A three-helix minibinder against a winged helix protein

The starting design is a 65-residue minibinder that lays three helices against a largely helical surface of its target, a winged helix DNA-binding domain-containing protein.

Target sequence: MDELLLSKIRLAIVAELLASQWASFSELQKSVGTTNGNLSAHLGKLVEHAYVEEEKSFVDRRPHSRYRLTPLGRERMIAHVRSLQMLLEKEPQP

Starting design: SEEEKMLRVAKTEEFSRLSSEWKKAFRAVGRAERRPGLVSEEERRRLKEREERAFRRFVEFLASQ

Backbone model:
């Protein structure tokens, strides 16, 4: 099991970025529905471990950050899903 | 490749529907946990059960691909 992806907040971030090539901080906050500070902390962990790439830029001379899933992050998500599949096969639901 | 397959799966309507349902349930649990008096303990339990069911459906979909 991937330790970073055991957090459902981080898993939700990764799931959103699978569906979107790039997402801003505000787009991720709306999707995941947590506090800005909590989101910032979880994004920081994903960036630190290279699951997510942060690109800083300026829009109308204001700071703007956007995020995307790296190839490593996609690879780790796939592996995590396979681990979850093994648990579901061990404990099937009616 | 498995990465390319996951990217294709992520663009499907079923992925969007299941992930959206899970994230909606996840947000509802988060609101209840951040505001302890907002809902009863019974409703908090129901929200957690709904989130777990939606999560399981999403994972089962991904695993079936």
């Amino acid at each position: 099991m991937d330790e970073l992806l055991l957090s459902k907040i981080r898993l939700a971030i990764v799931a959103e970025l699978l569906a979107s090539q790039w997402a801003s901080f505000s787009e991720l906050q709306k999707s995941v529905g947590t506090t800005n500070g909590n989101l910032s902390a979880h994004l920081g962990k994903l960036v630190e471990h290279a699951y997510v790439e942060e690109e800083k830029s300026f829009v109308d001379r204001r700071p703007h950050s956007r995020y995307r899933l790296t190839p490593l992050g996609r690879e780790r998500m796939i592996a995590h899903v396979r681990s979850l599949q093994m648990l579901l096969e061990k404990e099937p639901q009616p | 490749s498995e990465e390319e397959k996951m990217l294709r799966v992520a663009k499907t309507e079923e992925f969007s529907r299941l992930s959206s349902e899970w994230k909606k349930a996840f947000r509802a649990v988060g609101r209840a946990e951040r505001r302890p008096g907002l809902v009863s303990e019974e409703e908090r339990r129901r929200l957690k059960e709904r989130e777990e069911r939606a999560f399981r459906r999403f994972v089962e979909f991904l695993a079936s691909q």

The binder's first helix lies against target Leu18, Arg74, Ile78 and Arg82. Its second follows the target from Lys8 to Ala19 and reaches the loop at Gly33, while its third meets target Lys8, Leu11, Ala15 and the stretch from Val81 to Gln93. All structures and effects described here are computed, and none has been confirmed by experiment.

With Leu7Glu, in the first helix, the predicted association with the target improves greatly. Leucine rests against target Arg74, and glutamate keeps that contact while adding a salt bridge. A flexible acidic side chain plausibly suits an arginine neighbour better than a branched hydrocarbon does. The replacement is carried forward.

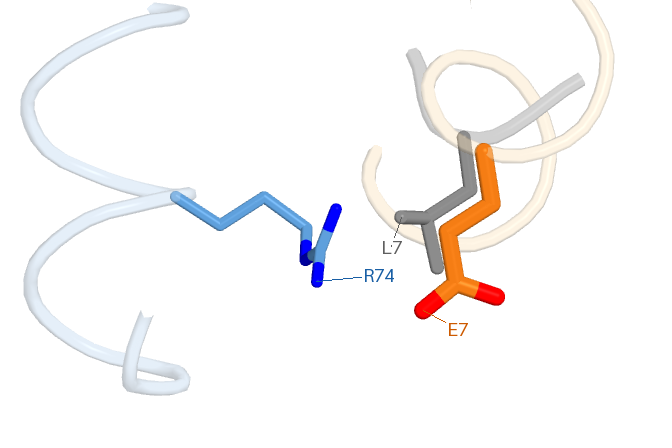
Leu7Glu beside target Arg74, with the old side chain in gray, the new one in orange and the target in blue. Dashes in these pictures mark polar contacts in a single prediction; the text counts only contacts that most of the models share.

Due to Leu62Phe, the modelled interaction is severely undermined. Leucine, in the third helix, touches target Val81, and phenylalanine reaches Leu18 and Met77 as well. Meanwhile binder Phe58 leaves target Ala15 for Met77, which suggests that the larger ring gains its contacts by disturbing the packing next to it.

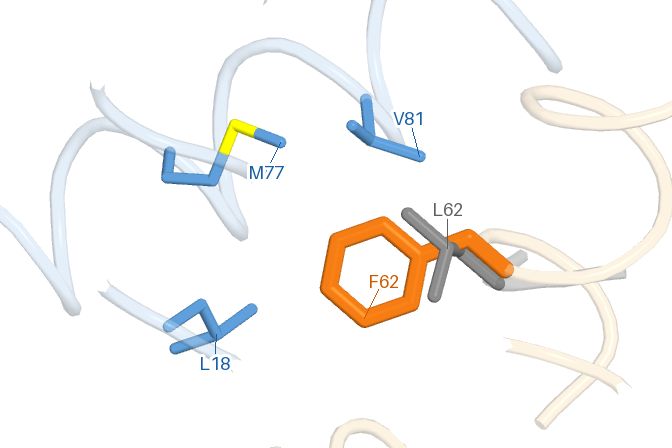
Leu62Phe with target Leu18, Met77 and Val81.

The Arg34Leu mutant is predicted to be a much weaker binder than the best design so far. Arginine extends from the second helix to form a hydrogen bond with the backbone of target Gly33. The leucine side chain cannot donate such a bond and finds no lasting contact, so a tether to the loop appears to be lost.

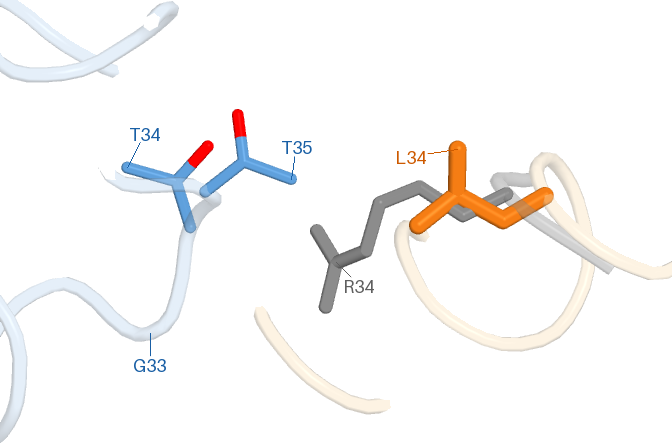
Arg34Leu with target Gly33, Thr34 and Thr35.

One would expect the Ala10Met mutant to bind far more weakly than the best design so far. Alanine, in the first helix, sits against target Leu18, whereas the mutant cannot be placed reliably on the target. The likely inference is that the helices approach too closely here to admit a long side chain.

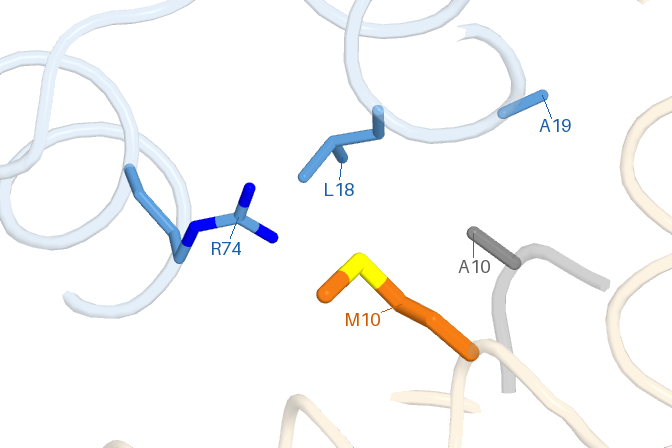
Ala10Met with target Leu18, Ala19 and Arg74.

Phe15Val is predicted to render the binder much less potent at binding the target. The phenylalanine ring, on the second helix, covers target Leu18 and Ala19, and with valine no dependable arrangement of the complex emerges. The short, branched side chain probably cannot span this nonpolar patch.

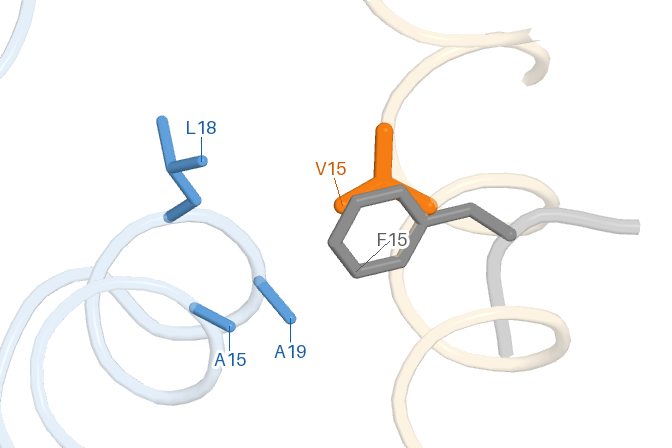
Phe15Val with target Ala15, Leu18 and Ala19.

With Glu60Tyr, the computed association deteriorates sharply. Glutamate, in the third helix, only grazes target Leu88, while tyrosine settles against it. An aromatic ring beside a leucine would ordinarily look favourable, and the contacts do not explain the loss.

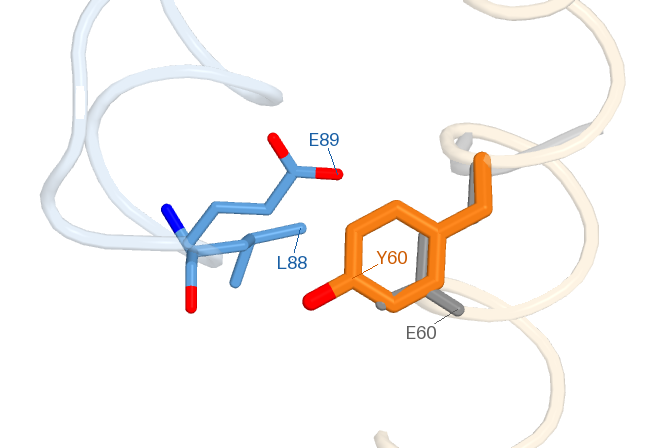
Glu60Tyr with target Leu88 and Glu89.

Due to Ala63Tyr, the predicted interaction is badly undermined. Alanine lies against target Gln85 near the end of the binder's third helix, and with tyrosine the binder's position becomes uncertain. A space that suits a methyl group may have no room for a phenol ring.

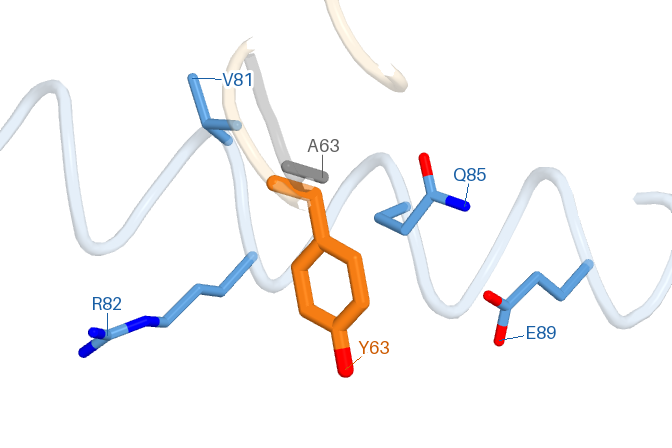
Ala63Tyr with target Val81, Arg82, Gln85 and Glu89.

The Trp22Leu mutant is modelled as a far weaker binder than the best design so far. Tryptophan, in the second helix, lies across target Leu11 and Ala12, but the mutant has no well-defined bound position. Since leucine is also hydrophobic, the breadth or shape of the indole ring seems to matter.

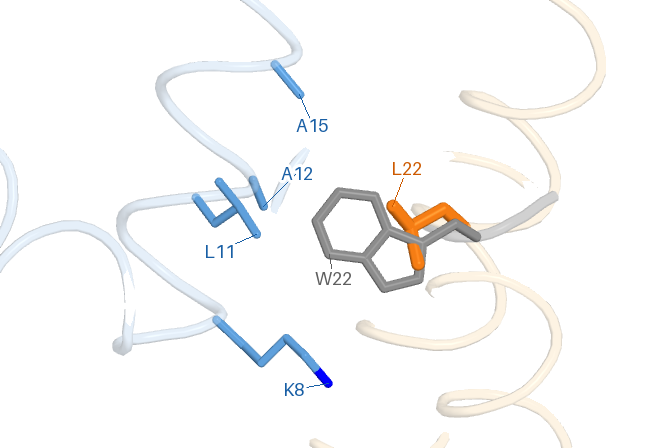
Trp22Leu, overlaid on the earlier design's pose, with target Lys8, Leu11, Ala12 and Ala15.

One would expect the Phe58Val mutant to hold the target much more weakly than the best design so far. Phenylalanine reaches from the third helix to target Ala15, and valine leaves the geometry of the complex in doubt. Because alanine projects so little, the binder presumably has to supply the bulk that closes the gap.

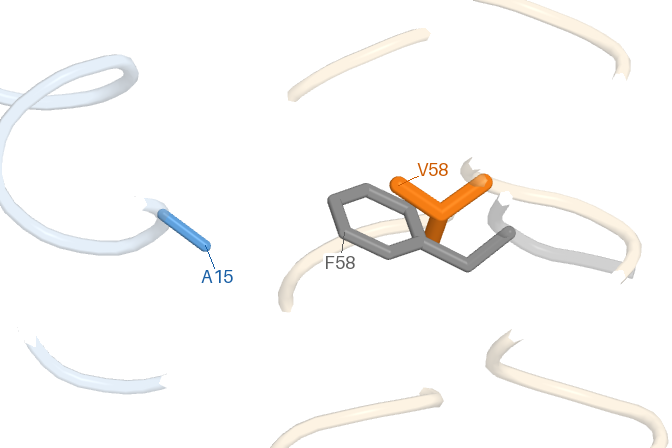
Phe58Val with target Ala15.

Glu7Met is predicted to leave the binder about as potent at binding as the best design so far. Methionine still lies along target Arg74 but cannot form the salt bridge, which binder Glu3 now takes up. This may compensate, although Glu3 makes the same bridge in the starting design, so the advantage over leucine may lie in a flexible, unbranched side chain as much as in charge. Glu7 is retained.

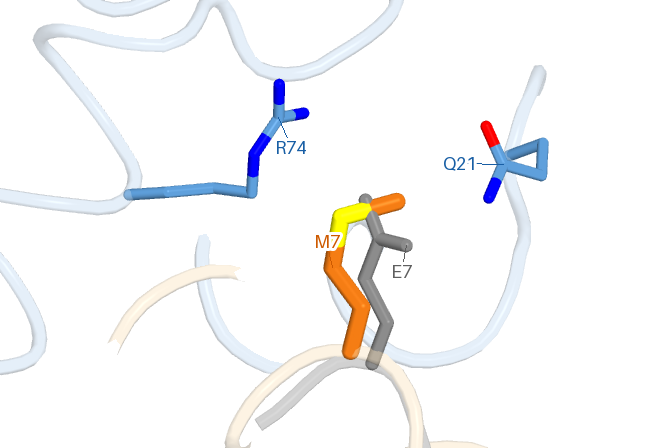
Glu7Met with target Gln21 and Arg74.

With Glu2Arg, the modelled association deteriorates greatly. Glutamate, at the start of the first helix, forms a salt bridge with target Arg82. The replacement puts a positive charge close to that same arginine, probably turning an attraction into a repulsion.

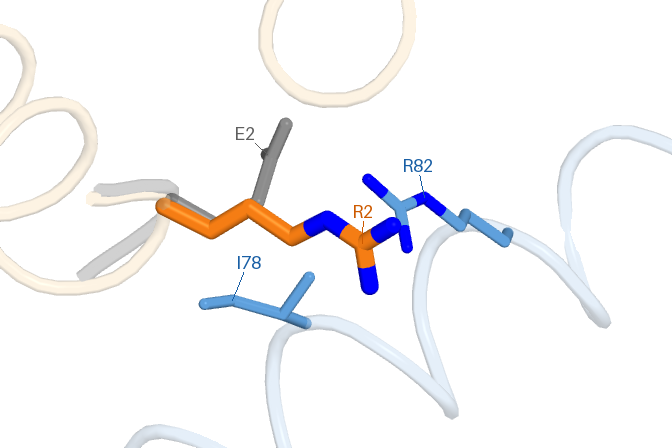
Glu2Arg with target Ile78 and Arg82.

Due to Phe26Gly, the computed interaction is heavily undermined. Phenylalanine, in the second helix, leans on target Lys8 and Ile9, whereas glycine keeps no consistent contact. Removing the side chain likely leaves a gap, and the freedom of the glycine backbone may also loosen the helix.

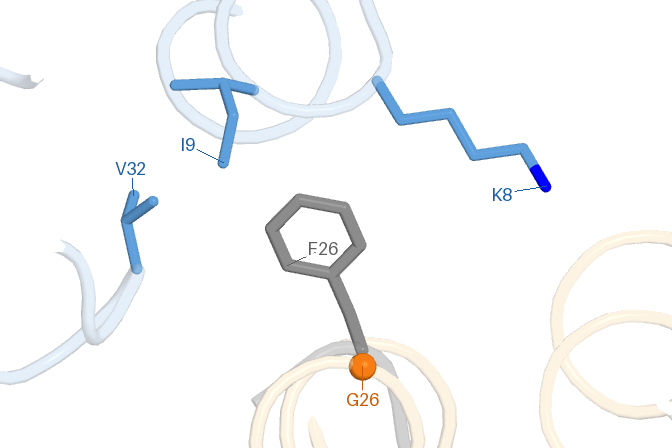
Phe26Gly with target Lys8, Ile9 and Val32.

The Phe15Tyr mutant is predicted to be a stronger binder than the best design so far. Tyrosine keeps the contact with target Ala19, gives up the one with Leu18 and forms a hydrogen bond to the backbone of target Ala15. Binder Trp22 also gains contact with target Lys8. Unlike valine, tyrosine preserves the ring, and its hydroxyl plausibly helps fix that ring in place. The replacement is carried forward with Glu7.

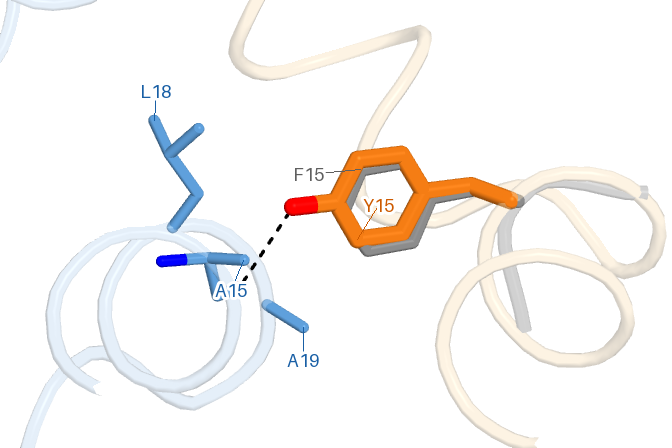
Phe15Tyr with target Ala15, Leu18 and Ala19.

One would expect the Trp22Glu mutant to bind far more weakly than this new best design. Tryptophan now covers target Lys8, Leu11 and Ala12, and with glutamate no trustworthy placement is found. Any attraction to the lysine apparently cannot repay the loss of the ring and the cost of bringing a charge against nonpolar residues.

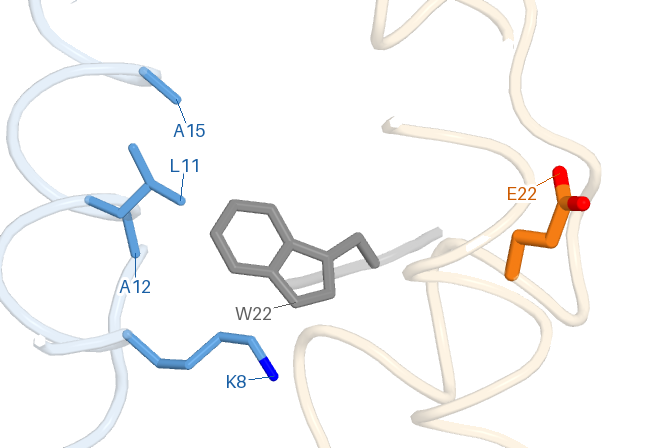
Trp22Glu, overlaid on the earlier design's pose, with target Lys8, Leu11, Ala12 and Ala15.

Arg56Phe is expected to render the binder less potent at binding than the best design so far. Arginine, in the third helix, runs along target Leu88 and reaches Gln93 in the loop beyond. Phenylalanine keeps only the leucine contact, suggesting that a long chain with a polar tip better matches this mixed surface.

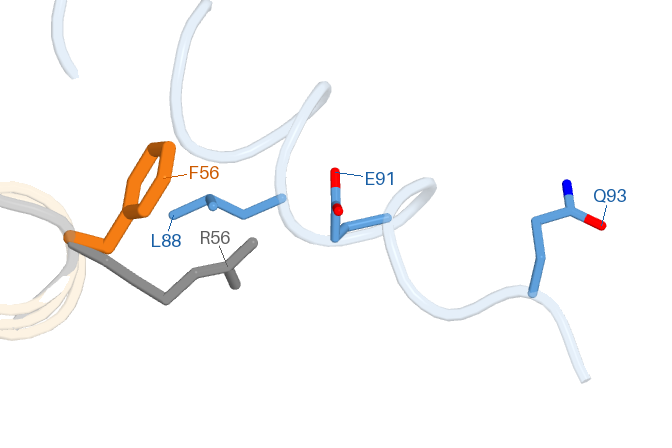
Arg56Phe with target Leu88, Glu91 and Gln93.

With Trp22Val, the predicted association deteriorates severely. Where tryptophan spreads over target Lys8, Leu11 and Ala12, valine leaves the binder without a convincing fit. Together with the leucine and glutamate mutants, this points to a need for a large, flat side chain that smaller ones cannot meet, whatever their polarity.

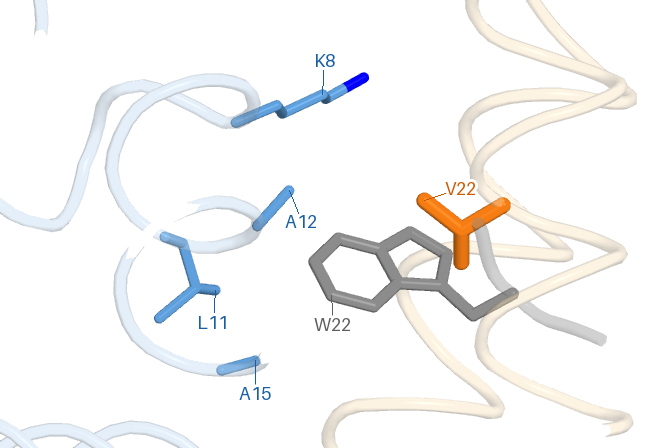
Trp22Val with target Lys8, Leu11, Ala12 and Ala15.

Due to Val59Leu, the modelled interaction is greatly undermined. Valine, in the third helix, nestles against target Leu84 and Leu88. Leucine keeps these contacts and adds Val81, but binder Arg56 loses touch with target Leu88. Even one extra carbon may be enough to unsettle this closely fitted region.

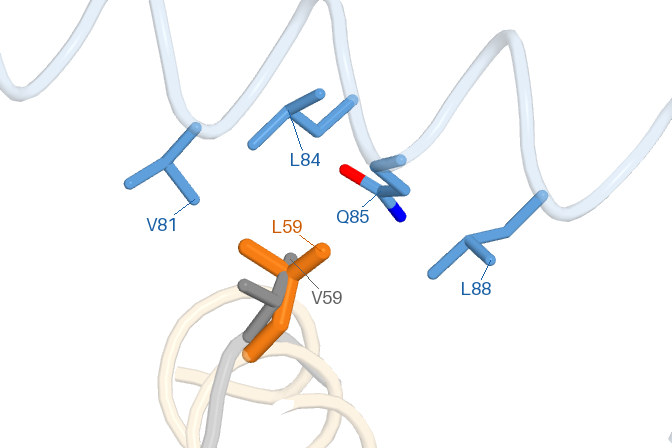
Val59Leu with target Val81, Leu84, Gln85 and Leu88.

The Phe26Val mutant is computed to be a much weaker binder than the best design so far. Phenylalanine contacts target Lys8 and Ile9, whereas valine merely brushes Ile9, and binder Lys23 no longer packs against target Glu16. Valine is probably too short to reach Lys8, and its branching next to the backbone is unfavourable in a helix.

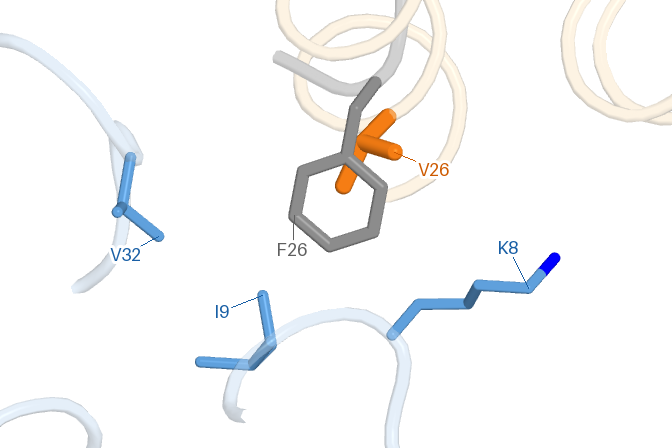
Phe26Val with target Lys8, Ile9 and Val32.

One would expect the Phe26Leu mutant to bind more tightly than the best design so far. Leucine gives up target Ile9 but stays against Lys8, which neither glycine nor valine does. Binder Lys23 loses its packing against target Glu16 here too, so that loss is unlikely to explain the valine result. Reaching Lys8 seems to be what matters, though the contacts do not show why leucine surpasses phenylalanine. The replacement is kept.

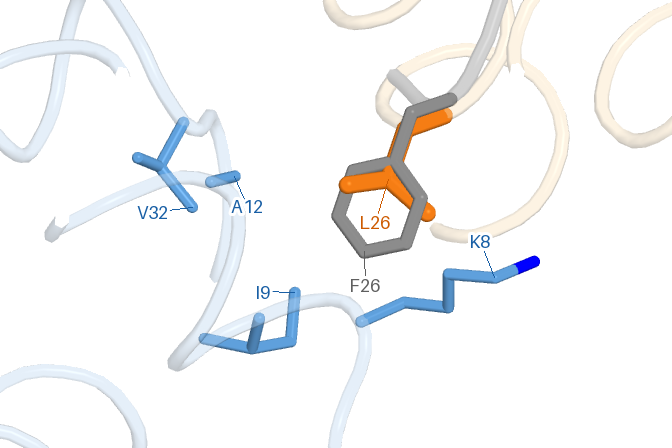
Phe26Leu with target Lys8, Ile9, Ala12 and Val32.

The best design overall combines Leu7Glu, Phe15Tyr and Phe26Leu. It is predicted to bind far better than the starting design, and its interface is modelled with confidence.

Final design: SEEEKMERVAKTEEYSRLSSEWKKALRAVGRAERRPGLVSEEERRRLKEREERAFRRFVEFLASQ

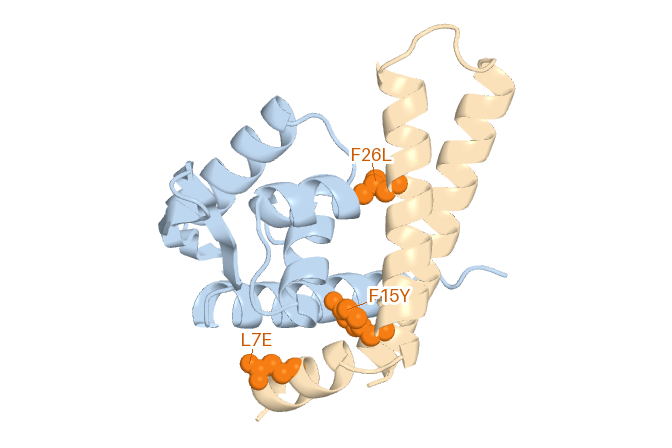
The final complex, with the target in pale blue, the binder in pale orange and binder Glu7, Tyr15 and Leu26 as orange spheres.

Against this target, the predictions favour broad aromatic side chains over the alanine-rich helix face between target Leu11 and Ala19. Binder Trp22, Phe58 and Tyr15 fill this role, with the tyrosine also bonding to the target backbone. Beside them, binder position 26 needs a nonpolar side chain long enough to reach target Lys8, and leucine is the best of those tried.

Around this core, the predictions favour long, mostly charged side chains on the binder: Glu2 opposite target Arg82, glutamate or methionine at position 7 along target Arg74, Arg34 at the backbone of target Gly33, and Arg56 across target Leu88 and Gln93. They argue against shrinking the core aromatics, facing target Arg82 with a positive charge, making binder Arg34 or Arg56 nonpolar, and adding bulk at binder Ala10, Val59, Glu60, Leu62 or Ala63, where the larger side chains tried lower the predicted binding even when they touch more of the target.